# Fitting a minibinder to an FdxN element excision controlling factor

The target is the FdxN element excision controlling factor protein from Cyanobacteriota. Its binding site spans strands, loops and helices, mixing charged side chains with hydrophobic patches.

Target sequence: MDRVSEYRQIICQFLKDFSKDDPDARLIFDKERDRYLVLHSGWRNDYRFYGCAIHLDLIDGKVWIQQNSTEVMVDRDLEKLGVSPKDIILGFRSPEVRERLAALR

Starting binder, 77 residues: NSEDSARDIAEIAKIIEENVKDPRLLPVLMRLVKIIAYDPKKAKEALKRLREIVEHISVSDETALELVKLIVRLEKN

Here is the predicted structure of the unmutated complex.
């Protein structure tokens, strides 16, 4: 199995596991364009909640984390599942700011 | 000093409440802020956890930098 096919399997399994037993989770897999999302759609008492919890794109052999509104360390979990760290991109964070955050350490 | 730390903690809470709208994530972050403010024995671990989450969630670049700056300042105290 090539790397891209392996990454697809990892992404789909990760999102299925993340959303397992969650009646408010809506999995959206567009395998033609390699776009993978979990939406949260439901109610908190009187408050309507609708939003993207996690959005992953597979682009040119790299996994782009485009959205993470959860406390899950998505990049760390993908790495544990077999995605090379060099192939994981925080798509919502500019490269300049990634370096500035690292320098604050 | 403890007055500077209290101001920084309050500012972190304000920024989080203004920028984190997800109803599952917001309580997690506010719980960590409360530990940092009121539980000295757990504050260091809670600061580390808060920084990890802030760096890996989809808040704006400006919000991420602002929060991490405040967290790092608290870690040095």
């Amino acid at each position: 199995m090539d790397r891209v096919s392996e990454y697809r399997q990892i992404i789909c399994q990760f999102l299925k596991d993340f959303s397992k037993d969650d009646p408010d989770a809506r999995l959206i897999f567009d395998k033609e364009r390699d776009r993978y999302l979990v939406l949260h759609s439901g109610w908190r008492n009187d408050y309507r909640f609708y939003g993207c919890a996690i959005h992953l794109d597979l682009i040119d052999g790299k996994v782009w984390i485009q959205q993470n509104s959860t406390e899950v360390m998505v990049d760390r979990d993908l790495e544990k599942l077999g995605v090379s760290p060099k192939d994981i991109i925080l798509g919502f964070r500019s490269p300049e700011v990634r370096e500035r955050l690292a320098a604050l350490r | 000093n403890s007055e500077d730390s209290a101001r920084d903690i309050a500012e972190i809470a304000k920024i989080i409440e203004e920028n984190v709208k997800d109803p599952r994530l917001l309580p997690v972050l506010m719980r960590l802020v409360k530990i940092i403010a009121y539980d000295p024995k757990k504050a260091k671990e809670a600061l580390k956890r808060l920084r990890e989450i802030v760096e890996h969630i989809s808040v704006s670049d400006e919000t991420a930098l602002e929060l991490v700056k405040l967290i790092v300042r608290l870690e040095k105290n």

All structures and outcomes here are computed predictions, with no laboratory measurement behind them. Each candidate carries mutations in the binder and is compared with the reference, the best design so far, beginning with the starting sequence.

## Helix 2 and the surrounding surface

Binder R31, in helix 2, has no steady contact with the target. Does R31K weaken the interaction?

No, the predicted interaction is essentially unaffected. Lysine keeps the charge and also makes no lasting contact, which probably explains the tie. The reference stays.

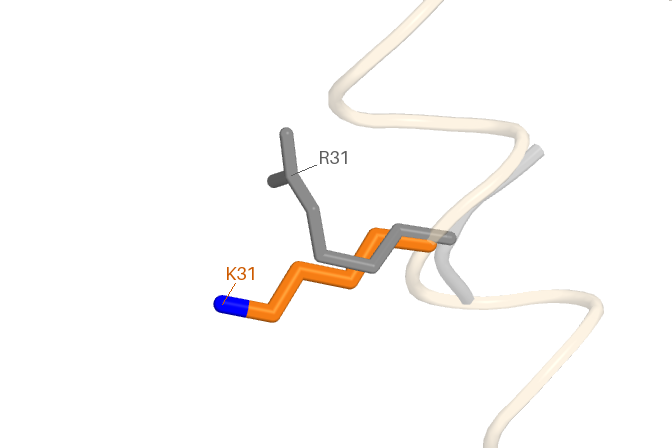
R31K has no target residue near enough to draw; close-ups show the old side chain in gray, the new in orange and target residues in blue. Only one of the repeated predictions is pictured each time, with dashes for its possible hydrogen bonds; a bond that most other predictions lack is treated as absent in the text.

Binder loop residue D22 rests against target S69, L25 in helix 2 against target S69, T70 and E71, and L65 in helix 4 against target V97, R100 and L101. How would D22R/L25H/L65F change the interaction?

It is predicted to weaken it greatly, and the candidate is dropped. The binder can no longer be placed reliably. A reversed charge, a polar replacement for leucine or a bulky ring could each be responsible.

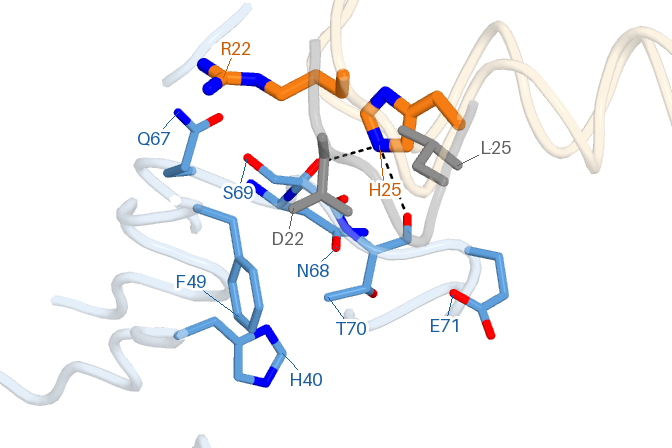
L25H and D22R, with target residues including S69, T70 and E71.

## The rim and the flanking helices

Binder R51, in helix 3, hydrogen-bonds to the backbone of target L101 and lies against the similarly charged target R105. Does R51Q make the association less stable?

No, predicted stability is about the same, so the reference stands. Glutamine only grazes target R105. Relief from repulsion may offset the lost hydrogen bond.

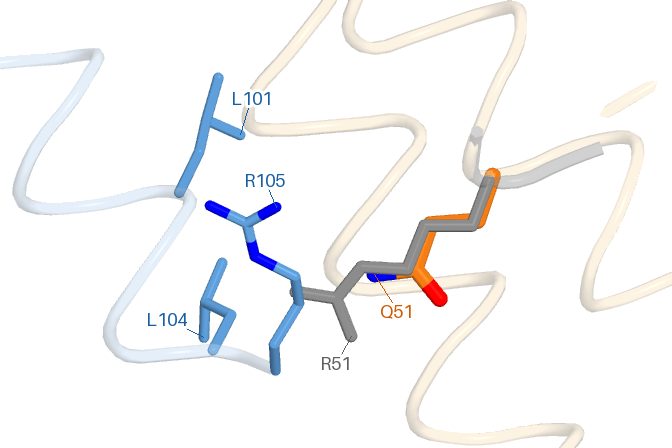
R51Q beside target L101, L104 and R105.

Binder A10, in helix 1, makes no persistent target contact. Does A10V weaken the interaction?

No, the modelled interaction hardly changes, and the mutation is not kept. Valine does not engage the target either, so its extra bulk probably has nothing to offer.

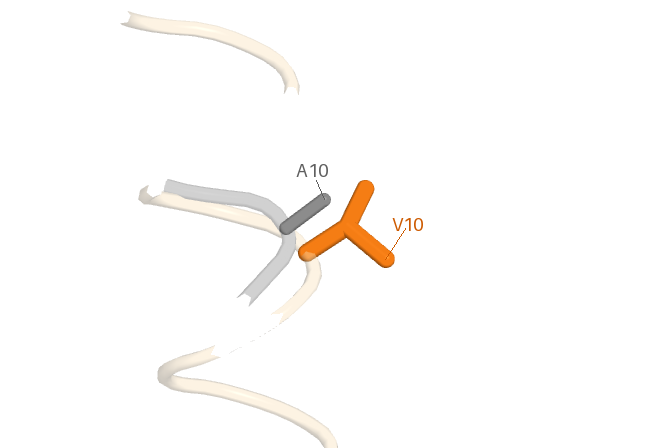
A10V, with no target residue close enough to show.

Binder R24, in helix 2, forms salt bridges with target D22 and D24 and a hydrogen bond with target H40, while sitting near the positive target R44. Binder L25 covers target S69 to E71, and loop residue V59 makes a backbone hydrogen bond to target R93. How would R24T/L25A/V59Y change the interaction?

It would be expected to weaken it, so the reference stays. T24 only brushes target H40 and E71, A25 retains just target T70, and Y59 scarcely reaches target R93. Binder S60 also loses its bond to R93, although binder D22 and S58 gain hydrogen bonds to target H40 and Q67. Lost salt bridges and packing are plausible causes, but no mutation can be singled out.

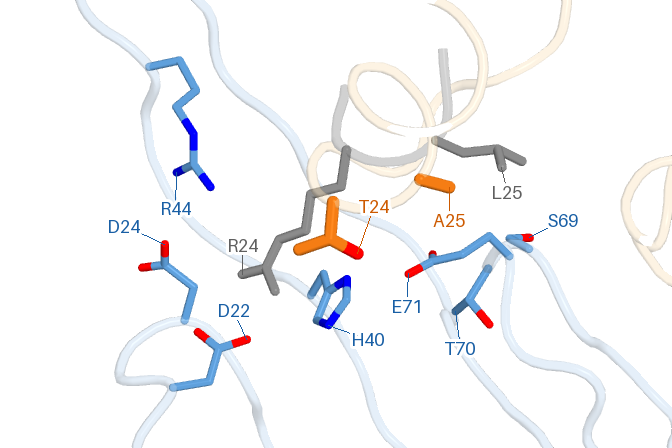
R24T and L25A, with target D22, D24, H40, R44 and S69 to E71.

## Helices 3 and 4 and the loop between them

Binder A64, in helix 4, lightly touches target R93 and L101. Does A64M make the association less stable?

No, computed stability is about the same, and alanine stays. Methionine settles against target R93 and binder V54, E55 and S58 gain contacts, but binder S60 loses its bond to R93 and binder L65 leaves target V97 and L101. The gains and losses may cancel.

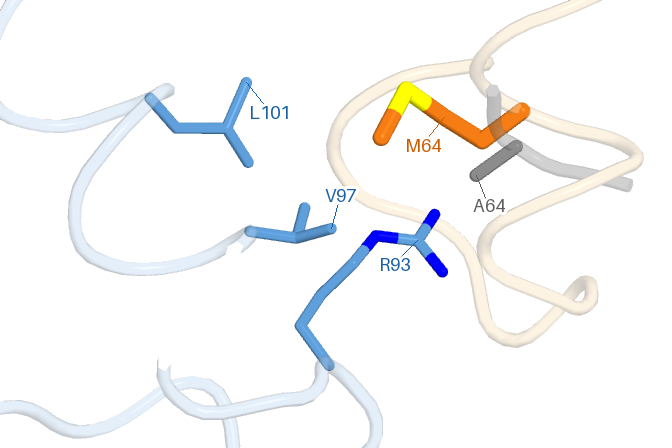
A64M beside target R93, V97 and L101.

Binder E52, in helix 3, lies against target M73 and forms a salt bridge with target R76. Does E52F weaken the interaction?

Yes, the predicted interaction is far weaker, and the mutation is discarded. No dependable bound arrangement emerges. A rigid, uncharged ring probably suits this partly charged surface poorly.

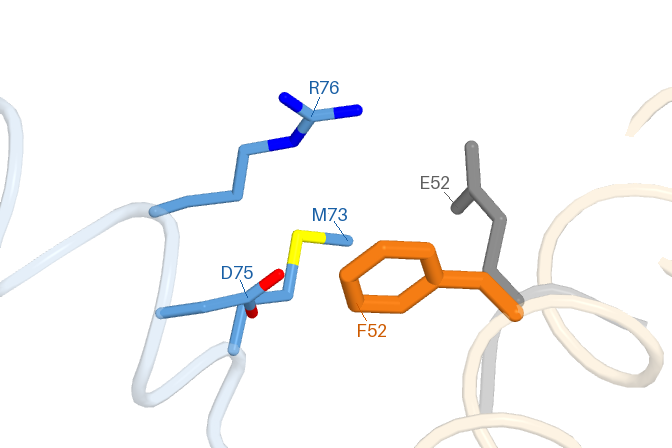
E52F beside target M73, D75 and R76.

Binder E11 and E17, in helix 1, have no regular target partners, while V59 bonds through its backbone to target R93. How would E11R/E17G/V59I change the interaction?

It likely wouldn't change it, according to the prediction, and the reference holds. I59 keeps the backbone bond, while binder D22 loses contact with target S69. A tie can reflect either neutral mutations or opposing effects.

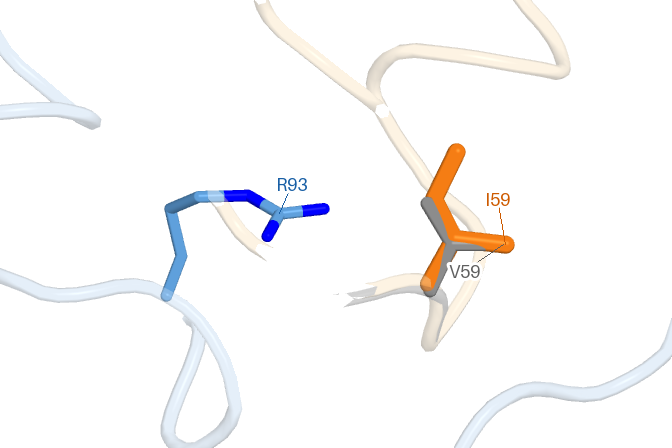
V59I, from E11R/E17G/V59I, beside target R93.

Binder V59 still has its backbone bond to target R93 in the reference. Does V59I alone make the association less stable?

No, the association is predicted to become more stable, and this candidate becomes the reference. Isoleucine makes the same bond, so the contacts do not explain the gain. The comparison suggests that E11R, E17G or both mask it in the previous candidate.

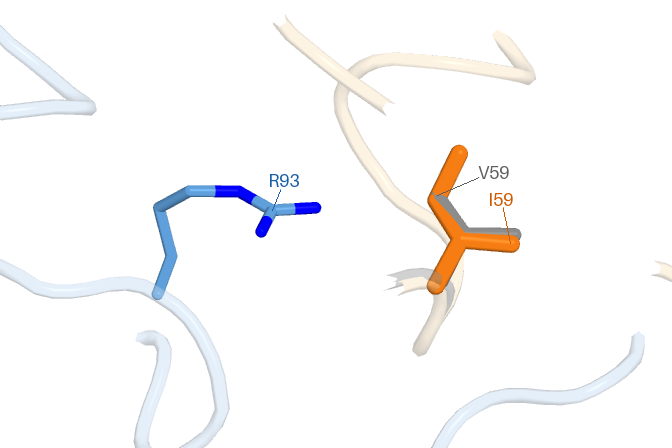
V59I alone, beside target R93.

Binder E52 meets target M73 and R76. In helix 4, D61 forms a salt bridge with target R93, hydrogen-bonds to target S94 and touches target V97, while A64 skims target R93 and L101. Does E52L/D61E/A64S weaken the interaction?

Yes, the modelled interaction weakens sharply, and none of these is kept. The binder's placement becomes uncertain. Removing the charge at 52 or lengthening the side chain at 61 could be costly, though the effects cannot be separated.

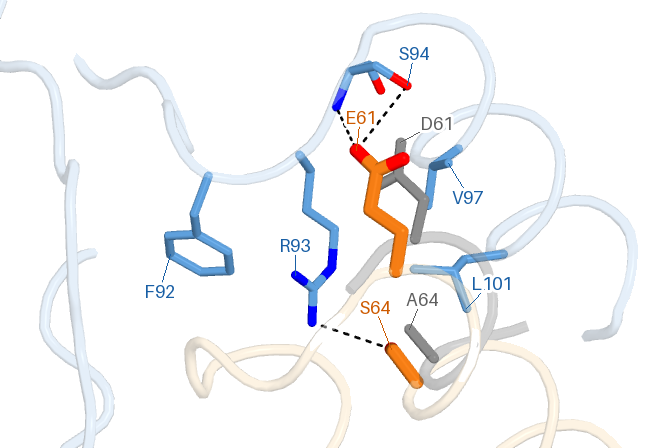
D61E and A64S, with target F92, R93, S94, V97 and L101.

Binder H56, in helix 3, touches target M73, hydrogen-bonds to target D75 and makes a backbone bond to target N68. How would H56Y change the interaction?

It is predicted to weaken it, so histidine stays. Tyrosine keeps the backbone bond and lies against target M73, D75 and L90, but the hydrogen bond to D75 disappears. Broader packing apparently cannot replace a well-placed polar partner for that carboxylate.

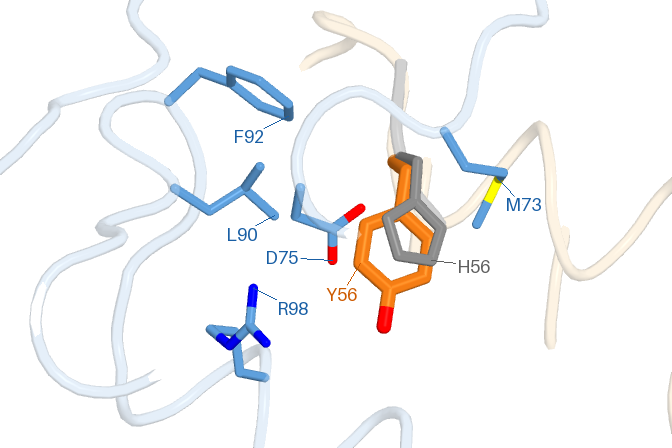
H56Y, with target residues including M73, D75 and L90.

Binder E52 pairs its charge with target R76 and leans on target M73. Does E52V make the association less stable?

Yes, predicted stability falls steeply, and the reference is unchanged. Valine still touches M73 but cannot form the salt bridge. Binder D22, L25 and R49 also lose contacts with target S69, T70 and E71, respectively. Since small and large hydrophobic replacements both fare badly, glutamate's charge and flexible reach probably help seat the binder.

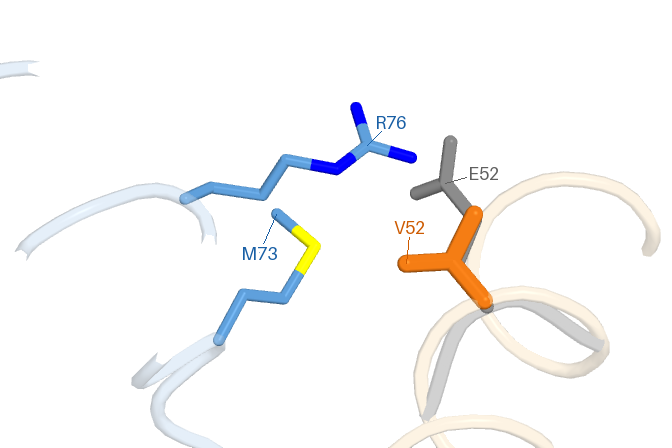
E52V beside target M73 and R76.

## The start of helix 2 and other polar contacts

Binder R24 engages target D22, D24 and H40. Loop residue S60 makes a backbone bond to target R93, and D61 contacts target R93, S94 and V97. Does R24N/S60D/D61L weaken the interaction?

Yes, the computed interaction is much weaker, and the candidate is set aside. There is no trustworthy complex to inspect. Removing salt bridges on separate parts of the site is a likely cause, though S60D may contribute.

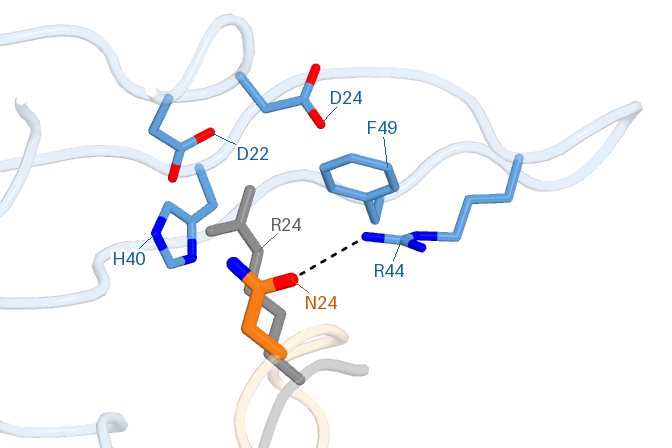
R24N, with target D22, D24, H40, R44 and F49.

Binder P23, at the start of helix 2, makes a backbone hydrogen bond to target R44 and touches target F49. How would P23E change the interaction?

It is predicted to strengthen it, and P23E joins V59I in the reference. Glutamate forms a salt bridge with R44 and stays against F49, although binder S60 loses its bond to target R93. The new charge pair probably accounts for the gain.

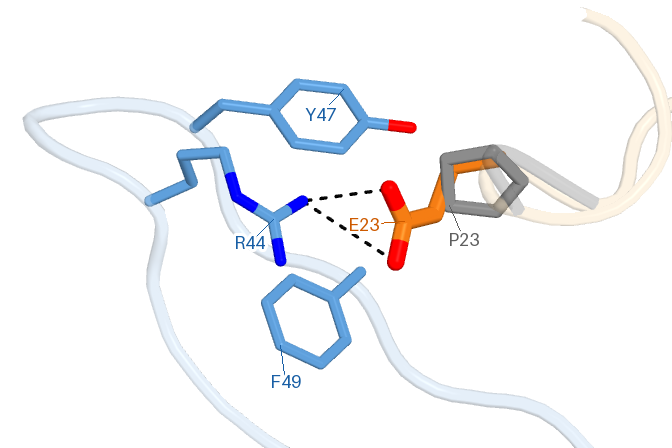
P23E beside target R44, Y47 and F49.

## The end of helix 3 and positions outside the site

Binder P27 in helix 2 and T63 in helix 4 have no steady target contacts, while H56 meets target N68, M73 and D75. Does P27K/H56R/T63V make the association less stable?

No, the modelled association becomes more stable, and all three mutations enter the reference. R56 keeps the contacts with target N68 and M73 and forms a salt bridge with target D75, despite the nearby positive target R76. K27 and V63 remain unengaged. Binder R24 gains a salt bridge to target D24, while binder E52 loses its bridge to R76 and binder E23 and I53 lose some packing. Pairing with D75 is a plausible explanation, but H56R is not tested alone.

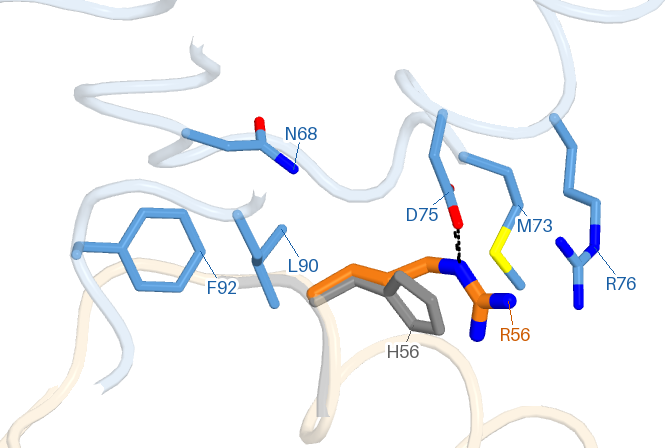
H56R, with target residues including N68, M73, D75 and R76.

Binder R56 now pairs with target D75, whereas E11 in helix 1 and E75 in helix 4 lack lasting target contacts. Does E11R/R56H/E75Q weaken the interaction?

Yes, it weakens the predicted interaction, so the reference stands. Histidine returns to a hydrogen bond with D75, binder E52 regains its bridge to target R76, and binder K69 loses its proximity to target R100 and L104. This supports arginine at 56, although R11 and Q75 could matter even without touching the target.

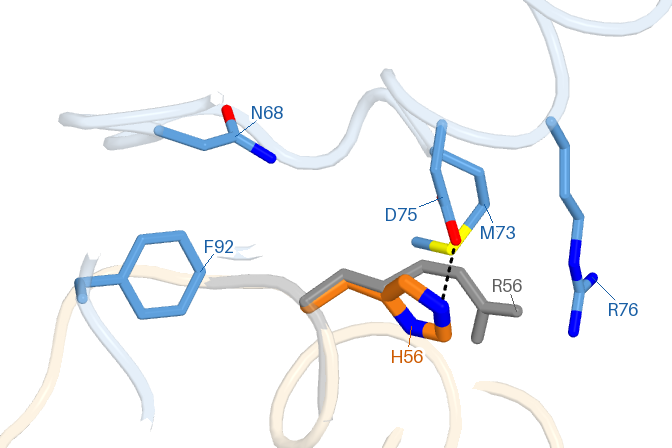
R56H, with target residues including N68, M73, D75 and R76.

Binder I15, in helix 1, has no consistent target partner. How would I15L change the interaction?

It is expected to leave it about the same, and the mutation is not kept. Leucine also stays off the interface, though binder K69 again parts from target R100 and L104. Exchanging similar hydrophobic side chains probably disturbs little.

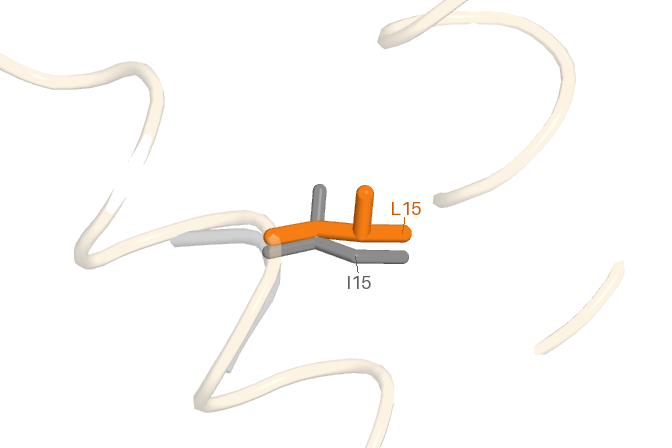
I15L, with no target residue near enough to appear.

## The whole interface

The best design carries P23E/P27K/H56R/V59I/T63V. Its interface is confidently modelled, and it is predicted to bind far better than the start.

Final sequence: NSEDSARDIAEIAKIIEENVKDERLLKVLMRLVKIIAYDPKKAKEALKRLREIVERISISDEVALELVKLIVRLEKN

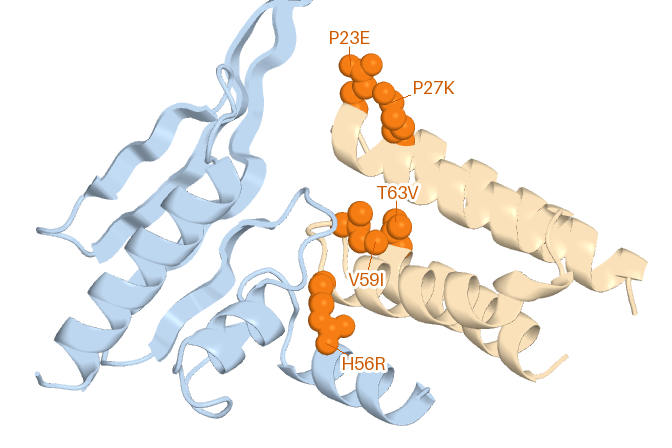
The final complex, with the target in pale blue, the binder in pale orange and side chains that differ from the start as orange spheres.

The predictions favor complementary charges across this site: binder glutamate at 23 for target R44, arginine at 24 for target D22 and D24, arginine at 56 for target D75, and aspartate at 61 for target R93. Of these, only the gain at 23 comes from an isolated mutation. They also favor isoleucine at binder 59, for reasons the contacts leave open, and glutamate at 52 beside target M73, although its salt bridge is absent from the final model.

Around these positions, the favored design keeps binder L25 against target S69 to E71, and aliphatic L65 and V68 along the target helix bearing V97, L101 and L104. The binder loop from 57 to 59 supplies hydrogen bonds to target Q67, N68 and R93.

The predictions argue against hydrophobic replacements at binder 52, tyrosine at 56, and combinations that strip the charges from 24 and 61 or replace L25. Conservative swaps away from the interface offer little predicted benefit.